The target was heat shock protein 15 from Alphaproteobacteria, possibly a single domain of the full protein. Its site spanned several strands, their neighbouring loops and a helix near the C-terminus.

Target sequence: MQDSASQSSRPDNQHVDGQRLDKWIWCARLVKTRTLATSLVEAGKIRINGERVRKASRRVRPGDVLTGAHGGRLWVVRVIDSAERRVPPSAVAGLYENLTPGSITERIRS

The starting design, an 83-residue helical minibinder, was the first parent sequence: SEFERMFEEAVKNPSNPILLSLELLLKMNNYVKEHLKGSPKYKDLKKMLRKMLKILEKGADGDDDYIKKFAKAFKKFMKKLNQ

Here is the predicted structure of the unmutated complex.
Amino acid sequence: MQDSASQSSRPDNQHVDGQRLDKWIWCARLVKTRTLATSLVEAGKIRINGERVRKASRRVRPGDVLTGAHGGRLWVVRVIDSAERRVPPSAVAGLYENLTPGSITERIRS
Amino acid sequence: SEFERMFEEAVKNPSNPILLSLELLLKMNNYVKEHLKGSPKYKDLKKMLRKMLKILEKGADGDDDYIKKFAKAFKKFMKKLNQ
């Protein structure tokens, strides 16, 4: 019986080193386009574990905490996993935990 | 005080200063709303909290000086709170 097995799932042994920051935030639907994701990272608009990063190829791994602001909205997320392709909205919960539900900033503003 | 301890944690050796600073702001806001709503300083304290939030949003949006600005605003808030 041949190995008809799993395709190499998602980025397999490259996941040990993490996925590119720009691809990750686009796949996770935190930004609308891949080009915008790259631009935001290169402009220093994204932080990993508190450190500003400018290299779009910077790797992110499960457990990392990312911070960004886009469209006037602050977001903070903890990375759970990565994906090879941009996921549908219903699947984002598999990629990150949202650490700033929108009610926090709205409570402070109100 | 608990607020000053949380502030020091957020700025000294933070793994994520924006997240810890947001948690601090939430606790400060809850305190002001729960205990100071009838106080004459309520309106000023709320205005200071909104300013601190905007500082964090600008920090997330690329302002490299946001920690210094937040620290200055936090100290003014604590001074007003303790008057």

All structures and outcomes here reflect a model's prediction of the interface, and none was measured at the bench.

In round 1, introducing K33M, E57D, A60G and G62N into the binder sharply decreased its predicted affinity. Binder K33 had hydrogen bonded to target S110, E57 had formed a salt bridge with target R109, and the G62 backbone had bonded to target R52, while A60 only grazed the surface. The variant could not be placed reliably, so the damaging substitution remained unidentified.

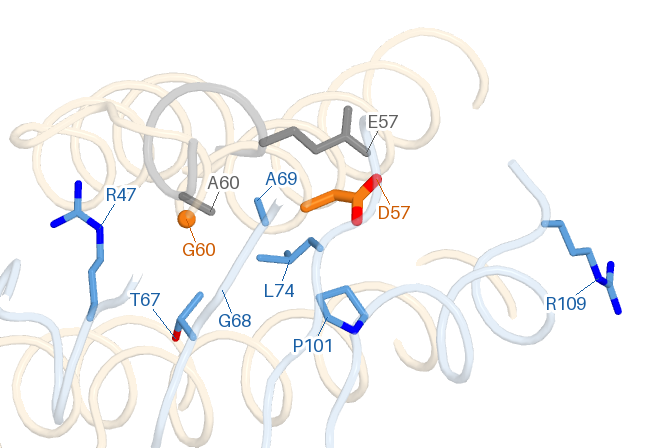
Binder A60G and E57D near target T67, A69, L74 and R109, with old side chains gray, new ones orange and target residues blue. These views use one predicted model apiece and draw its polar contacts as dashes; only those that persist from model to model count as bonds in the text.

With N16R, L19I, L22E and L25F in place in round 2, the binder was predicted to fall far short of the parent sequence. The original residues had rested against target V65, V76 and L99, L74, and I108, respectively. No dependable pose emerged. Two new charges facing this hydrophobic surface may have been costly, as may the reshaped side chains at binder positions 19 and 25.

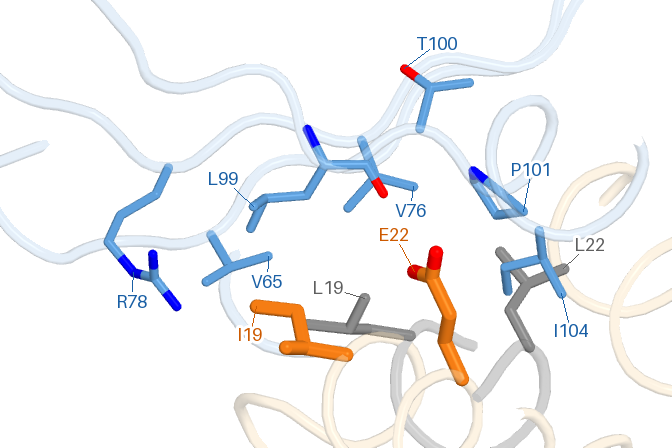
Binder L22E and L19I near target V76, L99, P101 and I104.

Round 3 tried K46E and L53G, which worsened modelled binding. Binder K46 had hydrogen bonded to the backbone of target I108, and L53 had lain against target T105, I108 and R109. The new pose was uncertain, but glutamate cannot donate that bond, and glycine both removes packing and tends to loosen a helix.

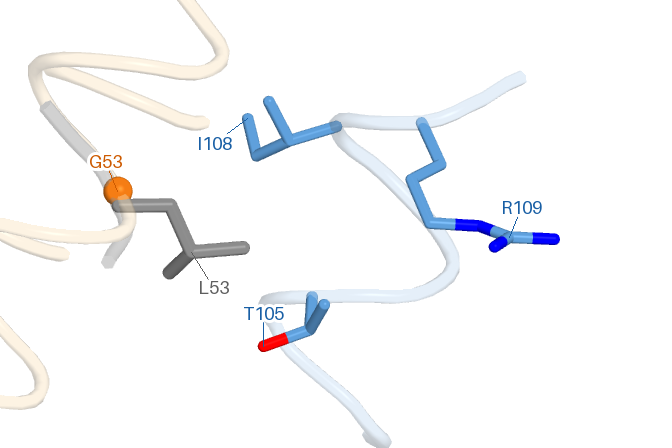
Binder L53G near target T105, I108 and R109.

Introducing L22Y, L26E, A60W and Y66S in round 4 greatly lowered predicted affinity. Binder L22 had packed against target L74, whereas the other three made only glancing contact. The model found no convincing arrangement. Tyrosine or tryptophan might have crowded the target strands, though neither was tested alone.

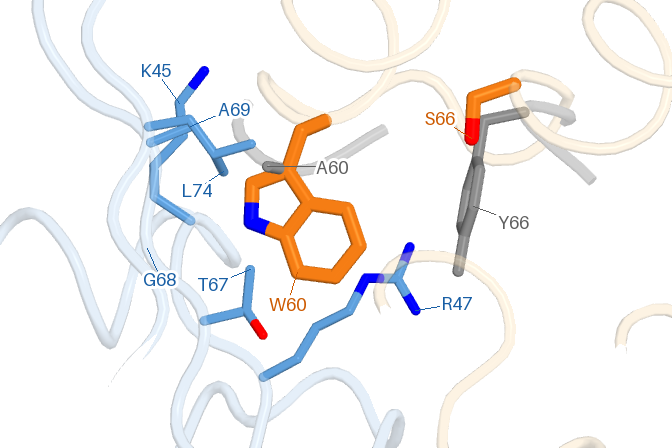
Binder A60W and Y66S near target K45, R47, T67 and L74.

With H35N, K37R, D61G and I67M in round 5, the binder roughly matched the parent sequence in predicted binding, and the parent was retained. Only binder position 61 had steady contacts. Glycine there gave up packing on target K45 and A69 and the salt bridge to K45, but kept the backbone hydrogen bond to K45. The aspartate side chain therefore seemed dispensable.

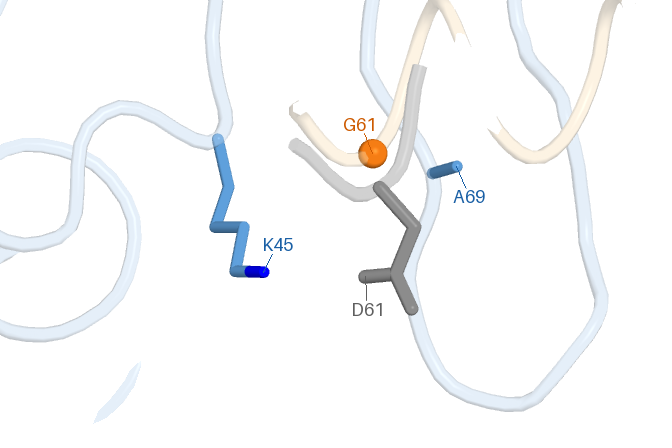
Binder D61G near target K45 and A69.

Round 6 paired L19M with Y66R, and computed binding became much weaker. Binder L19 had sat against target V76 and L99, and Y66 had brushed target R47. Without a reliable pose, two explanations stayed open: flexible methionine might have fitted less well than leucine, or the new arginine might have repelled target R47.

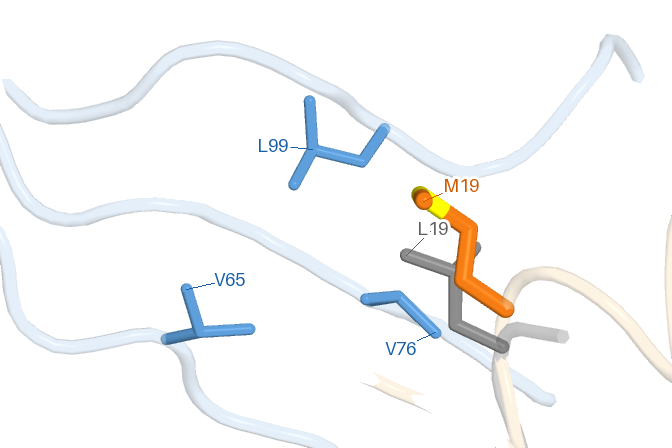
Binder L19M near target V65, V76 and L99.

In round 7, introducing S15T and K46D reduced predicted affinity and left the pose unresolved. Binder S15 had shared a backbone hydrogen bond with target G50, which threonine could in principle also make. Binder K46 had again become acidic, as in round 3, suggesting that its bond to the target I108 backbone mattered.

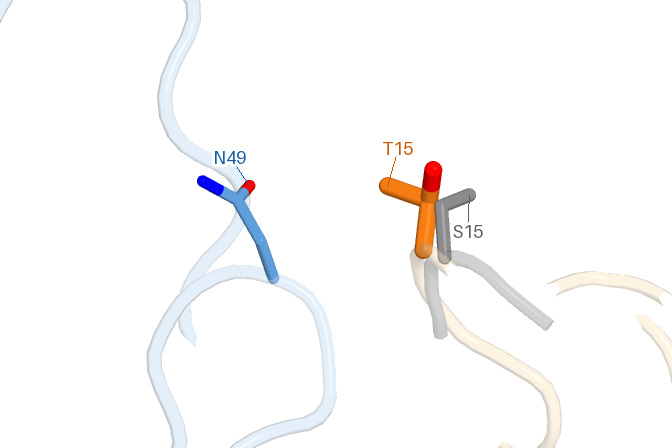
Binder S15T near target N49.

With L19M and R50Q in round 8, the binder was expected to underperform the parent sequence. Binder R50 had packed along target R109 and hydrogen bonded to its backbone, a reach that the shorter glutamine might lack. The variant had no trustworthy pose, and L19M could also have been responsible by disturbing the contact with target V76 and L99.

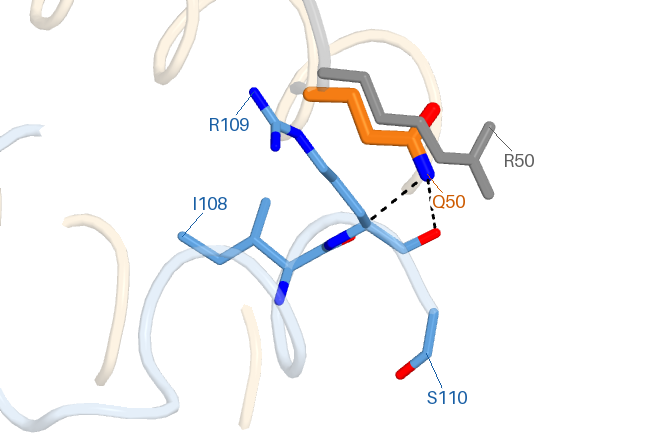
Binder R50Q near target I108, R109 and S110.

Round 9 tested I18L and D63A, which weakened modelled binding. Binder I18 had packed against target T67 and L74, while D63 lay loosely beside target R47 and R52. New contacts could not be assigned. Leucine kept the hydrophobicity but moved the branch point, so shape may have mattered, although the lost negative charge was another candidate.

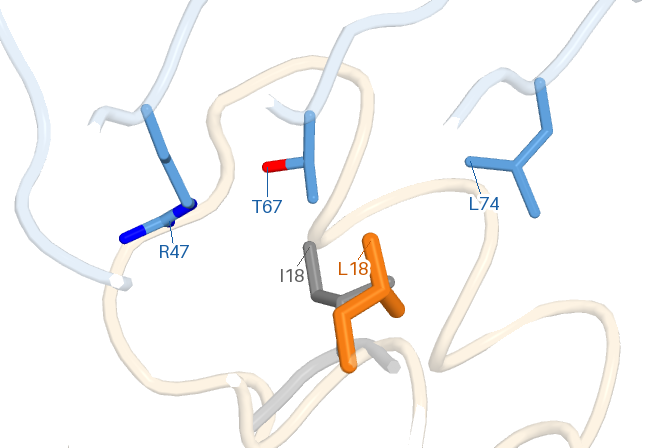
Binder I18L near target R47, T67 and L74.

Introducing M48Y, E57I and D61G in round 10 increased predicted affinity, and this variant became the parent sequence. Binder position 57 traded its salt bridge with target R109 for hydrophobic packing on target L74. G61 kept the backbone bond to target K45, and Y48 made no steady contact. Elsewhere, binder L26 gained packing on target R107 and the D63 backbone bonded to target R47, while L53 lost contact with target R109. Since D61G had been part of a neutral set in round 5, covering target L74 with isoleucine was a plausible source of the gain, though it was not isolated.

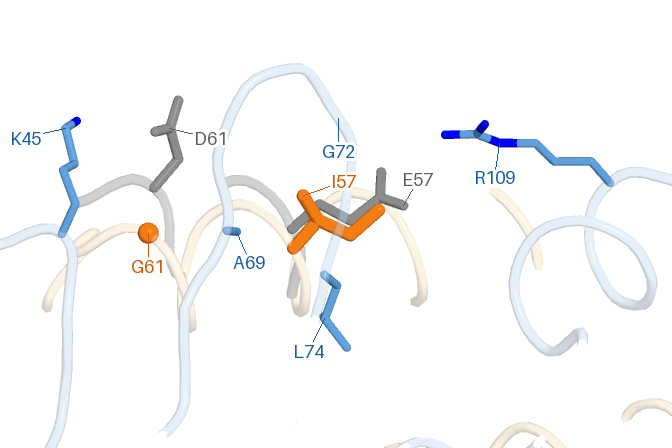
Binder E57I and D61G near target K45, A69, L74 and R109.

With I18F and R50Q in round 11, the binder was predicted to trail the new parent badly, and it lacked a credible pose. Binder I18 had touched target T67, where an aromatic ring may have been too bulky. Binder R50 had packed on target I108 and R109 and bonded to the R109 backbone, contacts that glutamine again put at risk.

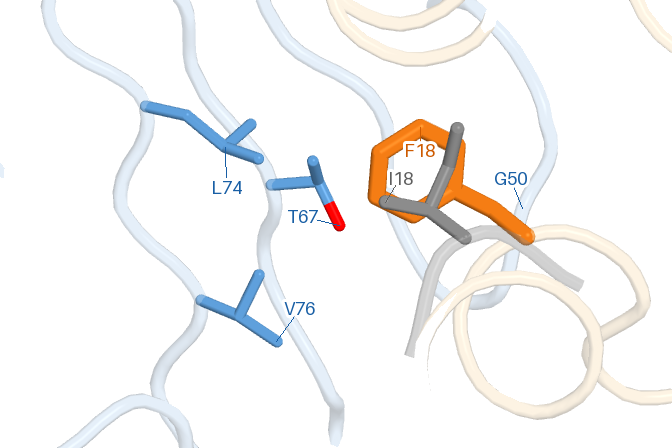
Binder I18F near target T67, L74 and V76.

Round 12 combined S15A, N30D, K58D and D63L, which improved modelled binding and were all carried forward. Binder D30 formed a salt bridge with target R107, which N30 had only grazed. L63 preserved the backbone bond to target R47, and D58 made no steady contact. Binder A15 only skimmed target N49 and G50, without the earlier backbone bond. Binder L26 also reached target P101, while D64 lost a salt bridge to target R47. The new charge pair offered a likely explanation, but the four substitutions could not be separated.

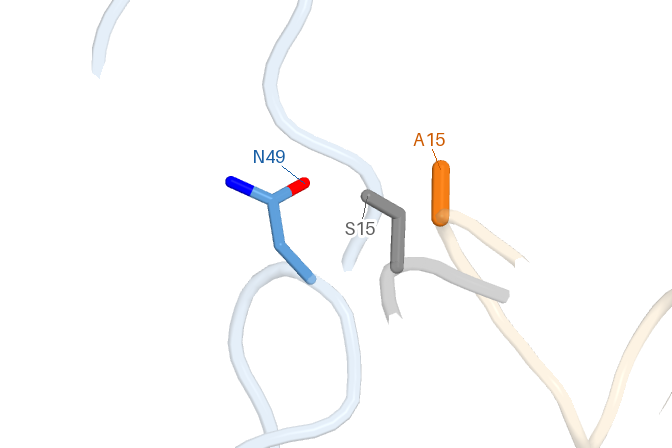
Binder S15A near target N49.

In round 13, introducing I18V, L49I, G61R and D64E caused a large drop in predicted affinity. Binder I18 had packed on target T67 and D64 had paired with target R52, while L49 and G61 were peripheral. No pose was well supported. An arginine beside target K45 might have been repelled, and valine or glutamate might have had the wrong length for the existing contacts.

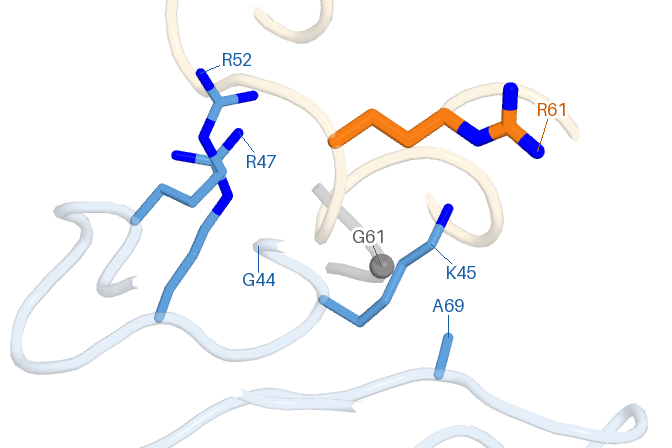
Binder G61R, laid onto the earlier design's pose, near target K45, R47, R52 and A69.

With L26F, G62Q and L63H in round 14, the binder fell well below the parent sequence in computed binding and could not be positioned with confidence. Binder L26 had nestled among target P101, I104 and R107, where phenylalanine may not have fitted. The backbones of binder G62 and L63 had bonded to target R52 and R47, and losing glycine's flexibility could have distorted that loop.

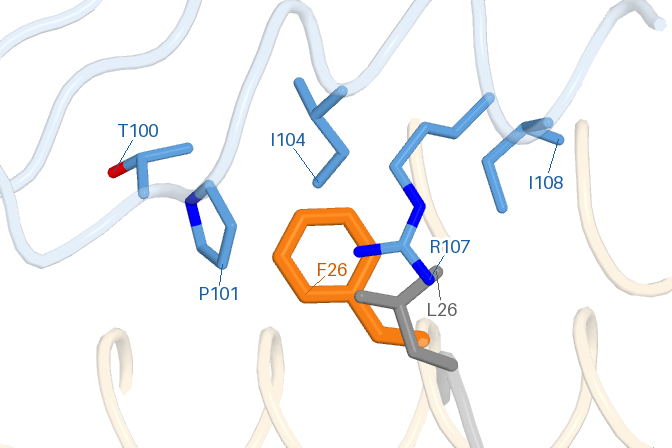
Binder L26F near target P101, I104 and R107.

Round 15 brought N29S, K33V, D64N and Y66F, which severely worsened predicted binding. Binder N29 had bonded to the target R107 backbone and packed on I108, and K33 had grazed target S110. Binder D64 had paired with target R52, and Y66 had rested on target R47. The pose was indeterminate, but shortening N29 and neutralizing D64 could each have removed a useful polar contact.

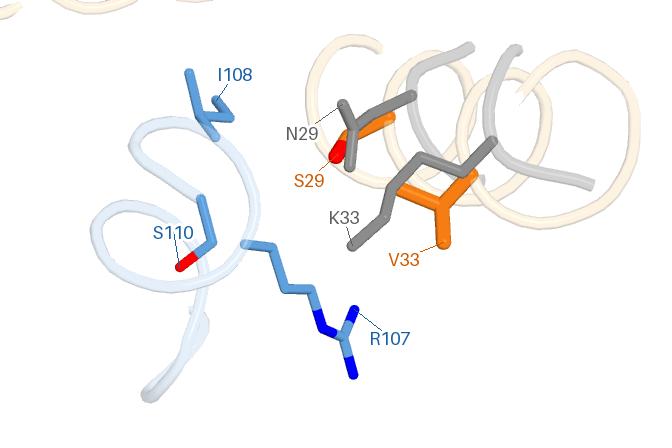
Binder N29S and K33V near target R107, I108 and S110.

Introducing P17S and L26D in round 16 raised predicted affinity, and both entered the parent sequence. Binder D26 gave up leucine's packing on target P101 and R107, kept contact with I104, and joined binder D30 in forming salt bridges to target R107. Binder P17 had grazed target G50, whereas S17 had no steady contact. The added charge pair may have helped, as may replacing proline. Acidity at position 26 was no guarantee, since L26E had belonged to the much weaker variant of round 4.

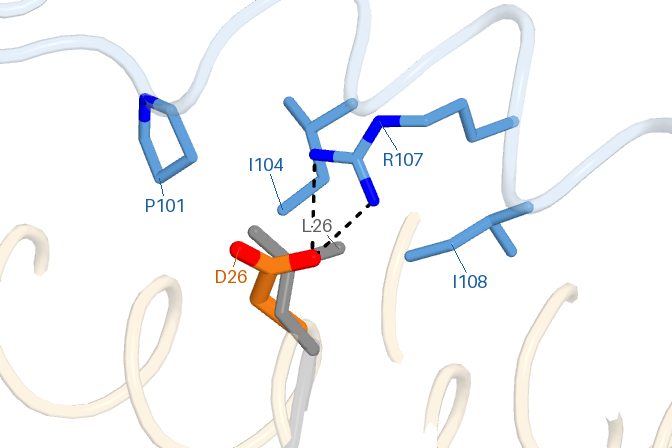
Binder L26D near target P101, I104, R107 and I108.

With L19M, N29Y, D30K and I57T in round 17, the binder was predicted to lag far behind the parent. The replaced residues had contacted target V76 and L99, I108, R107, and L74, respectively. No secure pose was obtained. Lysine would have put like charges together at target R107, and threonine would have offered target L74 less hydrophobic surface, so several causes were plausible.

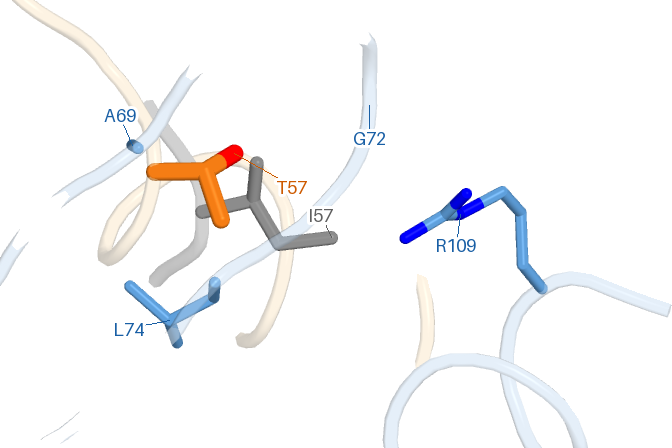
Binder I57T near target A69, L74 and R109.

Round 18 tried N13D and N29L, which weakened modelled binding. Binder position 13 had no steady contact before or after. Binder L29 kept asparagine's packing on target I108 and added R107. Binder L25 gained contact with target I104 as L22 and D26 lost it, D26 reached target P101, and K33 bonded to the target R107 backbone. These shifts did not clearly explain the decline.

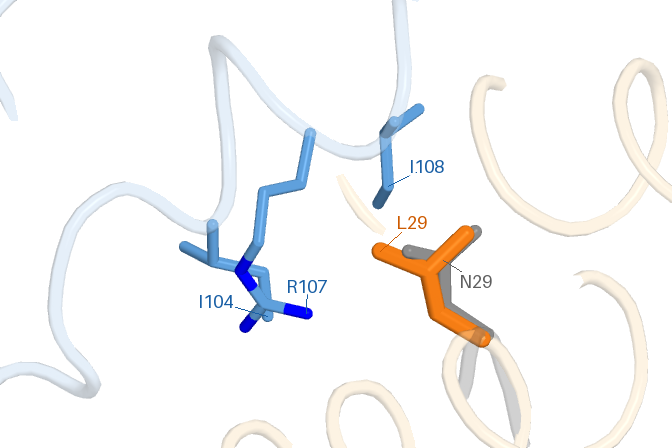
Binder N29L near target I104, R107 and I108.

The best design was the round 16 variant, carrying S15A, P17S, L26D, N30D, M48Y, E57I, K58D, D61G and D63L. It was predicted to bind far better than the starting design, with a confidently modelled interface.

Final sequence: SEFERMFEEAVKNPANSILLSLELLDKMNDYVKEHLKGSPKYKDLKKYLRKMLKILIDGAGGLDDYIKKFAKAFKKFMKKLNQ

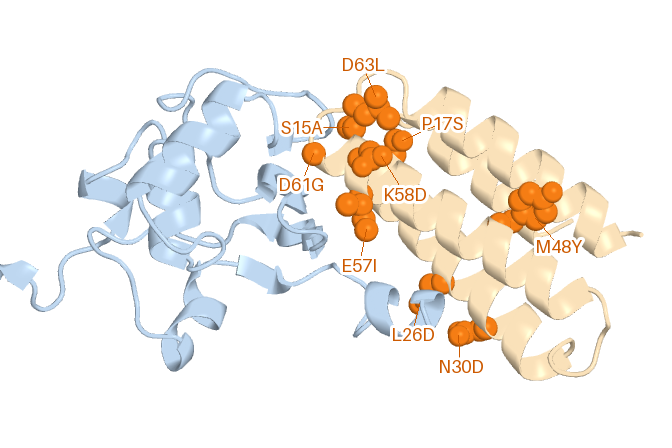
The whole final complex, with the target pale blue, the binder pale orange and side chains that differ from the start as orange spheres.

Overall, the predictions favored aliphatic side chains across the middle of the site. Binder I18 met target T67, L19 met target V76 and L99, L22 and I57 covered target L74, and L25 and L53 packed on target I108. Around this core, they favored aspartates at binder positions 26 and 30 for target R107, and at 64 for target R52. Long hydrogen bond donors, binder K46 and R50, reached the backbone of target I108 and R109, and binder N29 sat against I108. Backbone bonds held the other edge, from binder G59 and L63 to target R47 and from A15 to target G50, a bond present again in the final model.

The predictions disfavored variants that reshaped binder I18, L19 or L22, or replaced K46, R50, N29 or G62. They also disfavored those that put aromatic bulk at binder positions 26 or 60, or positive charge facing target K45, R47 or R107. Because every round changed several residues, these preferences were inferred from combinations and not established for any single substitution.